# Substitutions in an antibody Fv against a Psittacicella tautomerase-like protein

A glutamate on a short helix, ringed by hydrogen bonds from a single antibody loop, is the most distinctive residue of this site. It belongs to the target, a 4-oxalocrotonate tautomerase-like domain-containing protein from Psittacicella. All structures and outcomes here come from computation, with no experimental measurement.

Target sequence: MPHITIKAFPRNLSAEQLAKLEEAVTQVIKEQLNATDQSISIDYVEYDPATWQEEVVAVEIKPRLDKLLRKPGYEV

Starting Fv: VH: QVQLQESGPGLVAPSQSLSITCTVSGFSLTSYNVNWVRQPPGKGLEWLGMIGARGSLYYNSALKSRLSISKDNSKSQVFLKMNSLHTDDTARYYCAREVEKGRSYWGQGTTVTVSS VL: DIVLTQSPASLSASVGETVTITCRASGNFEGLLAWYQQKQGKSPQLLVYYDSNLGDGVPSRFSGSGSGTQYSLKINSLQPDDFGSYYCQHVYLGIYTFGGGTKLEIK

Folding the sequences together gives this model.
């Protein structure tokens, strides 16, 4: 039962671009986690660059830095 | 309505410290970041630092050793302190709330002159 | 540290002309550049945010564009009220940076 949250800077994605993103992520999760279409949920949340450090880094990147599958290349 | 207002000493001697207070209204300091920006006469804008909604601090690396930003959420006040003043620190000092959906809010600024 | 370099530093133009101001970054900061206008003796006013979005109440004759390290502010059909200084600005990893400014004067 995967739930995916994508947190990113705003980038003015169209509905078509969001659909392509959703399809690509869904396909990867189905293949790699053996998930069904019904079991996958995806959230896409945009954060202003001015709030990134307090709202994303401090909340979930820095506290779990040693456990991340992919570490940020920037200092946290 | 969102407002910010700076209050500072006006004239300060070199080598002394500068203290400026930004008083805000119409929003909570626990919900928005506040920036400090200065502008020397006839020159461009220079970012000094920021205090985040949650109290995180970021400083201009060139000035960091002389700067201290703090706030009192209950008094709706943000404080800038700068040590070891030079005449080059003469500027108009602004506080500003960060951009939100096509809006930014700046104080009118306060002029600080560093002169003997 | 990402540095923003504005060009030109100063510019003279006539009412009705179209002008373009550029802002070049020393590295990629993933966009979301802002542009500010500052009239003599006034606080800066937001014109553009997130590269190309107009601020509230900003006339459509202003437009922002660019990506990567190259950004532009275009002002079509200059009005008398458009003369003043213009600054680009970004925020990345908690650090804010302003460009050096462009002074736009009446010819």
């Amino acid at each position: 039962m995967p739930h995916i949250t994508i947190k990113a800077f705003p980038r003015n994605l169209s509905a078509e671009q969001l659909a392509k993103l959703e399809e690509a992520v869904t396909q990867v999760i189905k293949e790699q986690l053996n998930a069904t279409d019904q079991s996958i949920s995806i959230d896409y949340v945009e954060y202003d660059p001015a709030t990134w450090q307090e709202e994303v880094v401090a909340v979930e990147i820095k506290p779990r830095l040693d456990k991340l599958l992919r570490k940020p290349g920037y200092e946290v | 309505q969102v407002q910010l207002q700076e209050s500072g000493p006006g004239l300060v001697a070199p080598s002394q410290s500068l203290s400026i207070t930004c008083t805000v209204s119409g929003f909570s300091l626990t919900s928005y970041n506040v920036n400090w920006v200065r502008q020397p006469p006839g020159k461009g804008l220079e970012w000094l630092g920021m205090i985040g909604a949650r109290g995180s601090l970021y400083y201009n690396s060139a000035l960091k050793s002389r700067l201290s930003i703090s706030k009192d959420n209950s008094k709706s006040q943000v404080f800038l302190k700068m040590n070891s003043l030079h005449t080059d620190d003469t500027a108009r000092y602004y506080c500003a709330r960060e951009v939100e959906k096509g809006r930014s809010y700046w104080g009118q600024g306060t002029t600080v002159t560093v002169s003997s | 540290d990402i540095v923003l370099t504005q060009s030109p530093a100063s510019l003279s133009a006539s009412v009705g002309e179209t002008v373009t101001i550029t802002c070049r970054a020393s590295g990629n900061f993933e966009g979301l550049l802002a542009w500010y206008q500052q009239k003599q003796g006034k606080s800066p006013q937001l014109l553009v945010y997130y590269d190309s979005n107009l601020g509230d109440g900003v006339p459509s004759r202003f437009s922002g564009s660019g990506s990567g390290t190259q950004y532009s502010l275009k002002i079509n059909s200059l009005q008398p009220d458009d003369f003043g200084s213009y600054y680009c600005q970004h925020v990345y990893l908690g650090i804010y940076t302003f460009g050096g400014g462009t002074k736009l004067e009446i010819k």

HC and LC mark the antibody's heavy and light chains, each numbered sequentially. Residues without either label belong to the target.

In the starting model, the backbone of HC residues 53 to 56, in CDR-H2, hydrogen bonds to that glutamate, Glu54. The LC covers a largely nonpolar patch formed by Phe9, Pro10, Pro49, Ala50 and Tyr74. Each variant is built on, and compared with, the best design so far.

## LC Leu93 to Trp

Replacing LC Leu93 with Trp reduces predicted binding. The leucine, in CDR-L3, rests against Tyr74, whereas the variant cannot be placed reliably on the target. The larger indole ring may not fit there.

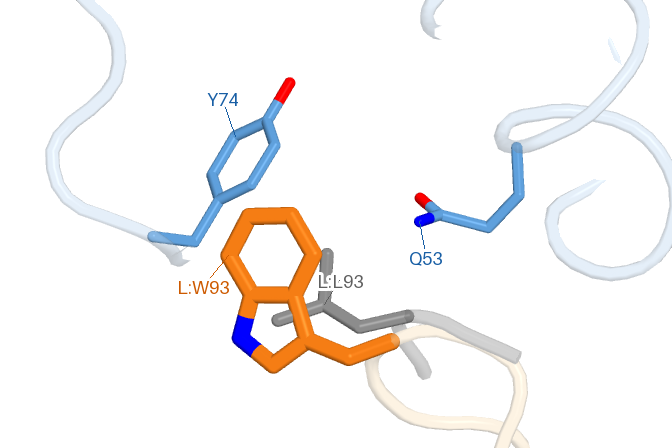
LC Leu93 to Trp near Gln53 and Tyr74, overlaid on the earlier pose, with the old side chain gray, the new one orange and target residues blue. The close-ups each come from a single predicted structure, whose polar contacts are dashed; some don't hold up in repeat predictions, and the text doesn't count them.

## HC Arg54 to Lys

With Lys in place of HC Arg54, the modelled interface deteriorates. The arginine lies against Glu54 and forms a salt bridge with Glu55. Lysine keeps the charge, yet no dependable pose emerges, and the contacts do not explain why.

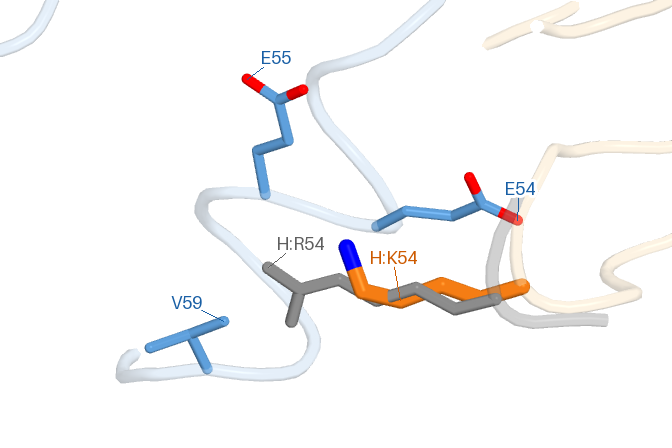
HC Arg54 to Lys beside Glu54, Glu55 and Val59.

## HC Asn33 to Thr, Arg54 to Lys and Tyr58 to Arg; LC Tyr50 to Ser

Together these substitutions make a poorer predicted binder, with an uncertain pose. In the starting design, HC Asn33 hydrogen bonds to the Ala50 backbone and HC Tyr58 leans on Gln53. LC Tyr50 covers Pro10 and hydrogen bonds to Asp48, a reach that serine lacks. No single substitution can be blamed.

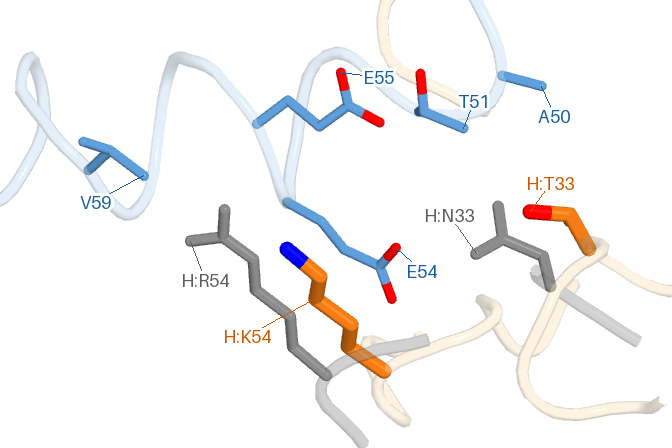
HC Arg54 to Lys and Asn33 to Thr, with Ala50, Thr51, Glu54, Glu55 and Val59.

## HC Arg54 to Leu

Predicted affinity decreases when HC Arg54 becomes Leu, and the binding mode is unresolved. Leucine cannot pair with Glu55 and may suit this acidic surface poorly. Since lysine alone also scores as a loss, charge is unlikely to be the whole explanation.

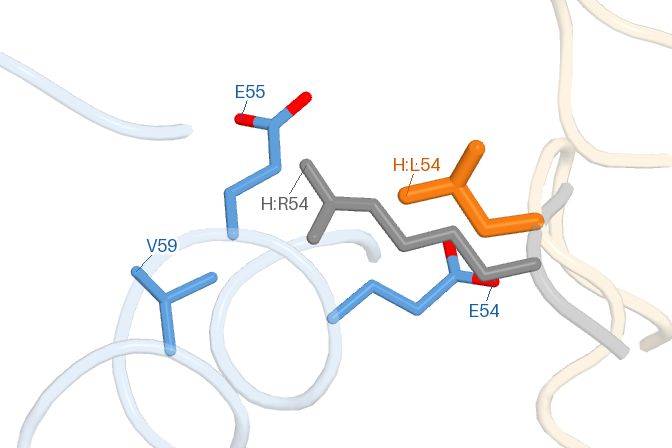
HC Arg54 to Leu beside Glu54, Glu55 and Val59.

## HC Asn33 to Pro

Changing HC Asn33 to Pro, in CDR-H1, leaves predicted binding essentially unchanged. Proline gives up the hydrogen bond to Ala50 and only grazes it. Elsewhere, LC Asn53 gains a hydrogen bond to Asn12, and HC Glu98 settles against Ala50, close to the like charge of Asp48. Some LC packing on Phe9 and Ala50 disappears. Gains and losses seem to cancel, and the substitution is not kept.

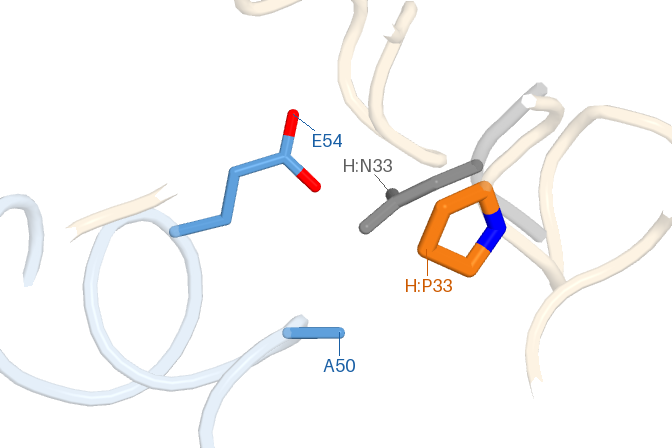
HC Asn33 to Pro near Ala50 and Glu54.

## LC Tyr96 to Pro

The modelled interaction gets weaker when LC Tyr96 becomes Pro, with no convincing placement. The tyrosine only brushes Ala50, so lost contact explains little. Proline may instead distort CDR-L3.

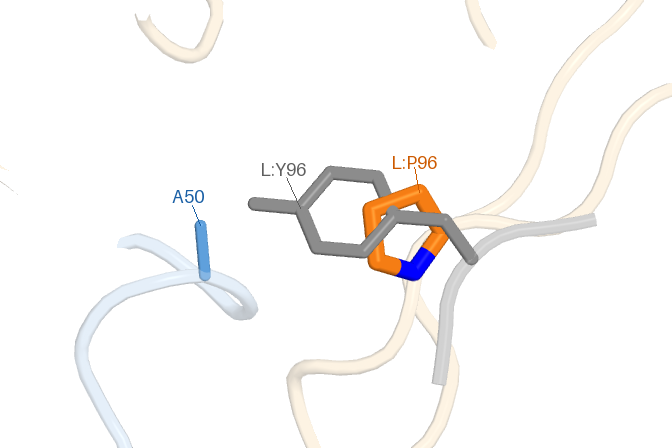
LC Tyr96 to Pro near Ala50, overlaid on the earlier pose.

## LC Leu32 to Lys and Leu93 to Asp

This pair reduces predicted binding and leaves the pose in doubt. LC Leu32, in CDR-L1, nestles among Phe9, Pro10 and Pro49, while LC Leu93 meets Tyr74. Burying a charge against such surfaces is usually costly, and either substitution could be responsible.

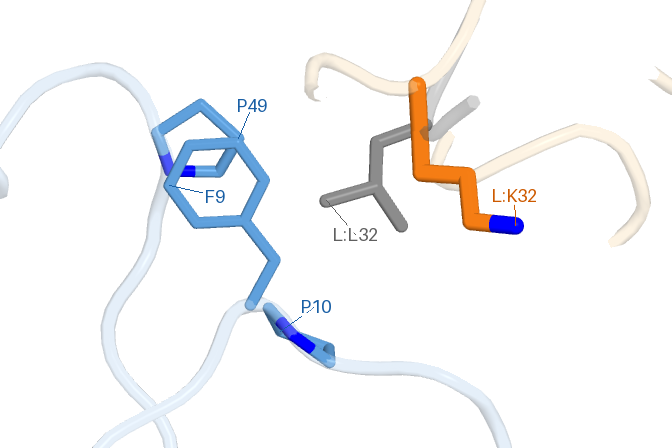
LC Leu32 to Lys among Phe9, Pro10 and Pro49, overlaid on the earlier pose.

## HC Asn33 to Ser and Ser56 to Asn; LC Val91 to Pro and Leu93 to Glu

The modelled interface deteriorates with this combination, which yields no trustworthy complex. HC Ser56 hydrogen bonds to Glu54 through both backbone and side chain, a geometry that asparagine may not match. LC Val91 lies against Pro49 and Ala50, and the contacts of HC Asn33 and LC Leu93 are also at stake. The effects cannot be separated.

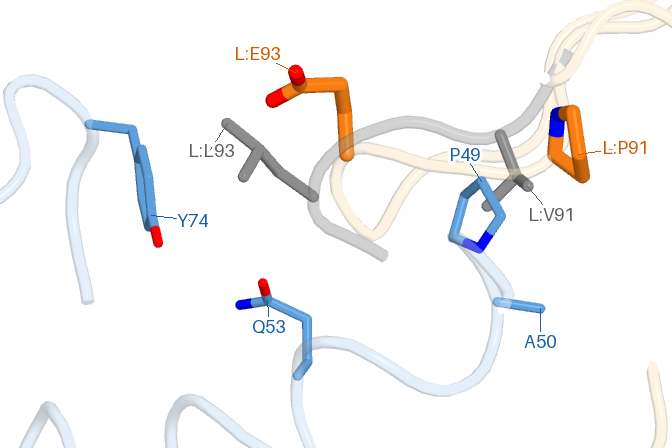
LC Leu93 to Glu and Val91 to Pro, with Pro49, Ala50, Gln53 and Tyr74, overlaid on the earlier pose.

## HC Arg54 to Glu, Glu98 to Asp and Val99 to Leu; LC Leu93 to Asp

Predicted affinity falls for this variant, whose orientation is uncertain. HC Glu98 and Val99, in CDR-H3, start at the fringe of the site. Likelier causes are an acid at HC 54 facing Glu54 and Glu55, or the loss of LC Leu93 from Tyr74, though neither is isolated.

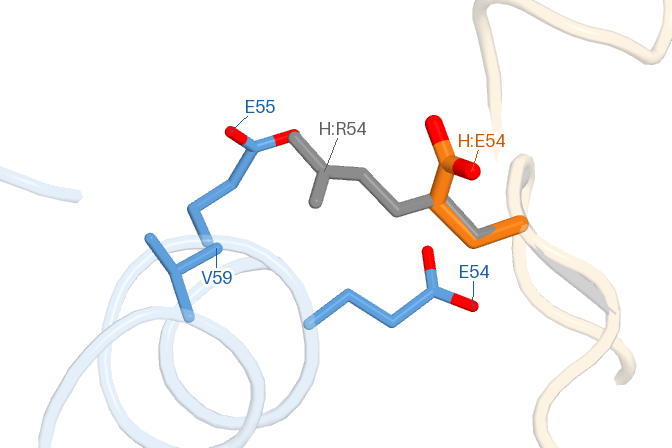
HC Arg54 to Glu beside Glu54, Glu55 and Val59, overlaid on the earlier pose.

## HC Ala53 to Tyr; LC Leu93 to His

These two substitutions give a poorer predicted binder that the model cannot position reliably. HC Ala53 binds Glu54 through its backbone, so a bulky ring might crowd that approach. Histidine also puts a more polar group where leucine meets Tyr74.

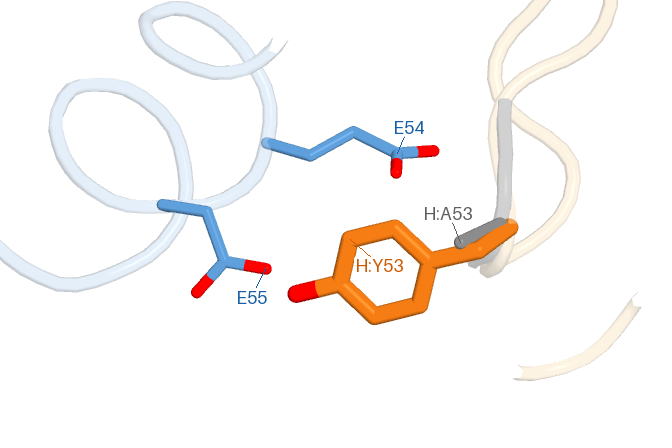
HC Ala53 to Tyr near Glu54 and Glu55, overlaid on the earlier pose.

## HC Arg54 to Gly; LC Leu32 to Ser

Here the modelled interaction weakens, and no clear pose remains. Glycine removes the side chain that reaches Glu55, while serine offers little to Phe9, Pro10 and Pro49. Either loss of surface could matter.

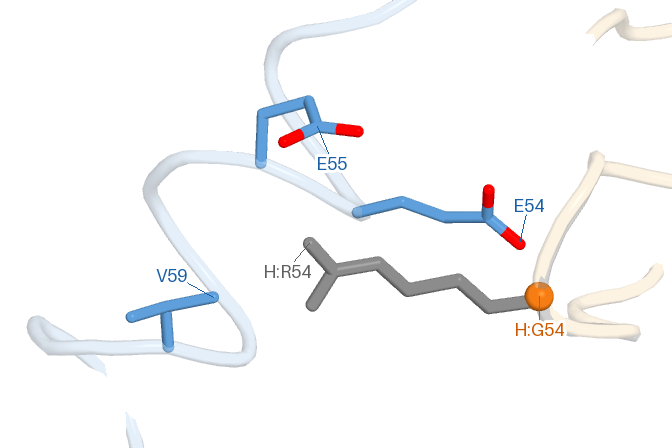
HC Arg54 to Gly beside Glu54, Glu55 and Val59, overlaid on the earlier pose.

## HC Glu98 to Leu and Val99 to Leu; LC Glu30 to Asp and Leu32 to Ala

Predicted binding is reduced, and the arrangement of the complex is uncertain. LC Glu30 lies on Phe9 and forms a salt bridge with Arg11, which the shorter aspartate may struggle to reach. Alanine would fill less of the space that LC Leu32 occupies. The HC leucines cannot be judged separately.

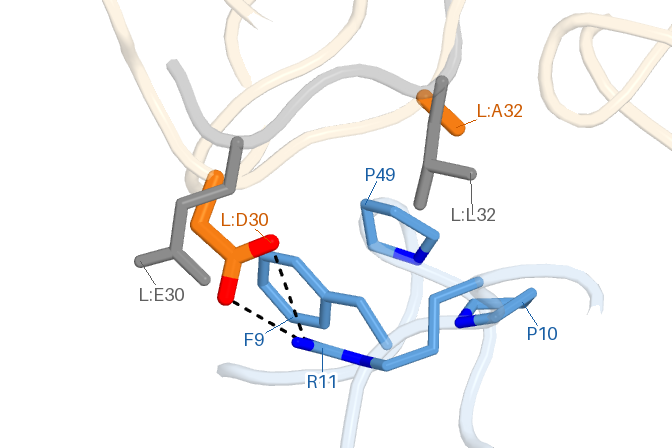
LC Leu32 to Ala and Glu30 to Asp, with Phe9, Pro10, Arg11 and Pro49.

## HC Arg54 to Lys and Val99 to Ser

With this pair, the modelled interface improves. HC Lys54 keeps the arginine's contacts, including the Glu55 salt bridge, and adds a hydrogen bond to the Glu54 backbone. HC Val99 only skimmed Asp48, and the serine makes no lasting contact. Neighbouring HC Glu98 now rests on Ala50, though close to Asp48.

Lysine alone reduced predicted binding, so the serine makes the difference in this setting, perhaps by letting CDR-H3 settle. Serine alone is untested. Both are carried forward in the best design so far.

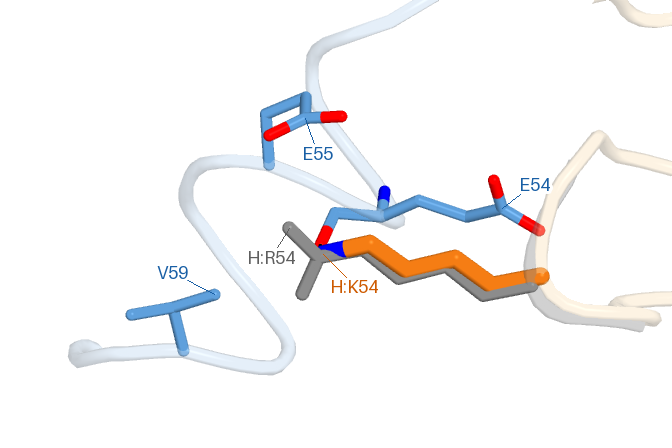
HC Arg54 to Lys beside Glu54, Glu55 and Val59.

## HC Asn33 to Pro, Tyr58 to Phe, Glu98 to His and Glu100 to Gly

Predicted affinity increases with these four substitutions. HC His98 stays on Ala50 and replaces the like-charge encounter with packing and a hydrogen bond to Asp48. HC Pro33 trades the bond to Ala50 for packing on Thr51, HC Phe58 still leans on Gln53, and HC Gly100 comes just within reach of Asp48.

LC Tyr50 and Asn53 gain hydrogen bonds to Asn12, and LC Tyr96 closes on Ala50. The Glu55 salt bridge is lost, as is the packing of LC Glu30 on Phe9. Removing acids near Asp48 is a plausible cause of the gain, but the credit is shared. All four are kept.

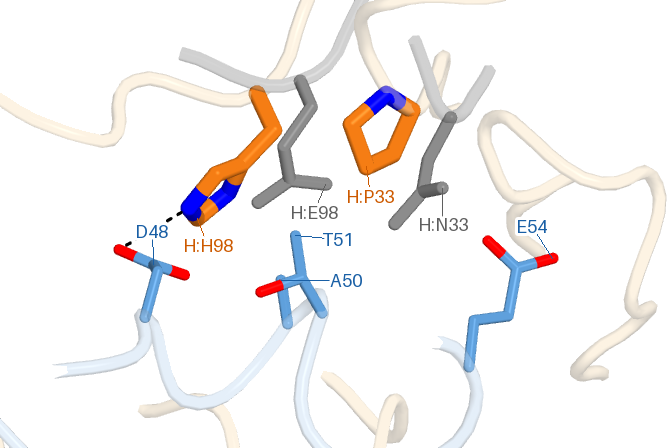
HC Glu98 to His and Asn33 to Pro, with Asp48, Ala50, Thr51 and Glu54.

## LC Phe29 to Glu

Turning LC Phe29 into Glu improves predicted binding by a large margin. Neither side chain holds a steady contact with the target. Next door, however, LC Glu30 returns to Phe9 and makes a backbone hydrogen bond to Arg11, while LC Leu93 also reaches Phe9. The effect appears indirect, perhaps through a reshaped CDR-L1. This becomes the best design so far.

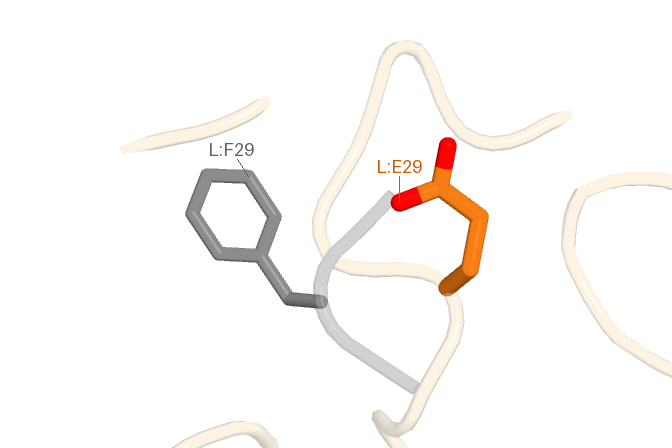
LC Phe29 to Glu, with no target residue near enough to be drawn.

## HC Phe58 to Tyr

Restoring Tyr at HC Phe58 makes no appreciable difference to predicted affinity. The ring now only brushes Gln53 and Glu54, while LC Leu93 takes up packing on Gln53. The hydroxyl seems to add little, and phenylalanine stays.

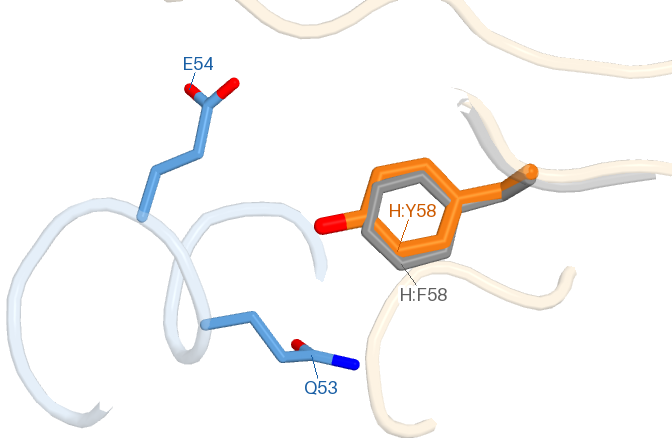
HC Phe58 to Tyr near Gln53 and Glu54.

## LC Leu93 to His and Gly94 to Lys

The modelled interaction gets weaker with this pair. In the best design so far, LC Leu93 touches Phe9, Trp52 and Tyr74, and both LC positions form backbone hydrogen bonds with Pro49. Histidine keeps Trp52 and Tyr74 and hydrogen bonds to Gln53, but leaves Phe9. Lysine merely grazes Gln53, Glu75 and Val76.

Both bonds to Pro49 disappear, along with contacts from HC Pro33, HC Lys54 and LC Glu30. The new polar contact apparently cannot repay these losses, and neither substitution is kept.

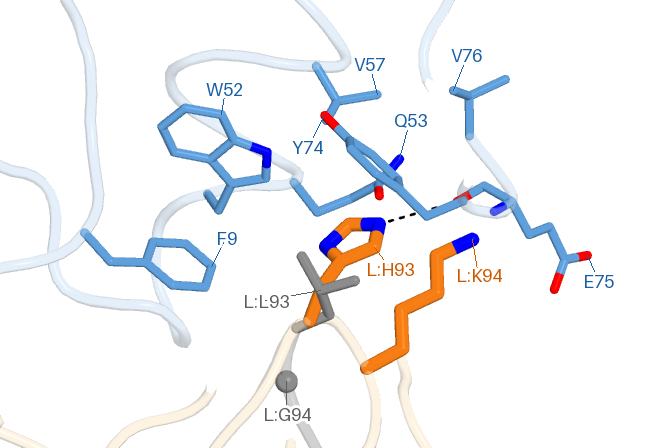
LC Leu93 to His and Gly94 to Lys, with Phe9, Trp52, Gln53, Val57, Tyr74, Glu75 and Val76.

## The best design overall

The best design carries HC Pro33, Lys54, Phe58, His98, Ser99 and Gly100, plus LC Glu29. It is a far better predicted binder than the starting Fv, and its interface is modelled with confidence.

Final Fv: VH: QVQLQESGPGLVAPSQSLSITCTVSGFSLTSYPVNWVRQPPGKGLEWLGMIGAKGSLFYNSALKSRLSISKDNSKSQVFLKMNSLHTDDTARYYCARHSGKGRSYWGQGTTVTVSS VL: DIVLTQSPASLSASVGETVTITCRASGNEEGLLAWYQQKQGKSPQLLVYYDSNLGDGVPSRFSGSGSGTQYSLKINSLQPDDFGSYYCQHVYLGIYTFGGGTKLEIK

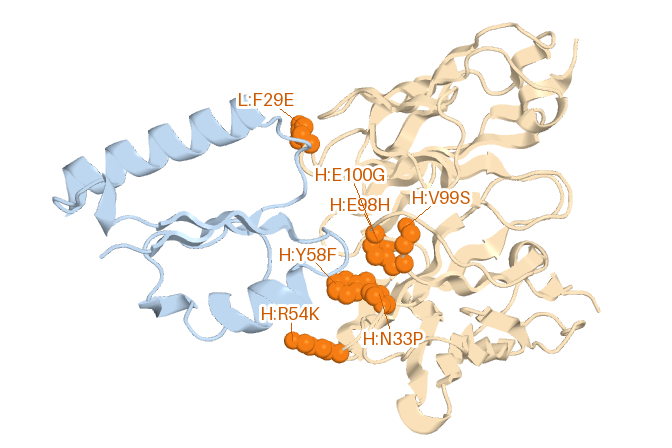
The final complex, with the target pale blue, the binder pale orange and side chains that differ from the start as orange spheres.

## What the predictions favor

At Glu54, the predictions favor hydrogen bonds from the CDR-H2 backbone, with small residues at HC 53, 55 and 56. HC 54 suits a long basic side chain, although lysine helps only alongside HC Ser99 and the Glu55 salt bridge appears dispensable. Either Phe or Tyr serves at HC 58.

Near Asp48, they favor hydrogen-bonding rings, as in HC His98 and LC Tyr50, with polar LC Ser52 and Asn53 meeting Asn12. The patch around Phe9, Pro10, Pro49 and Tyr74 is best matched by nonpolar LC Leu32, Val91 and Leu93, supported by LC Tyr92 and Gly94. Glutamate is strongly favored over phenylalanine at LC 29, despite lying outside the interface.

They argue against proline at LC 96 and tryptophan at LC 93. Less certainly, since the evidence comes from combined substitutions, they discourage acids facing Asp48 or Glu54, polar residues at LC 93, and small or charged ones at LC 32.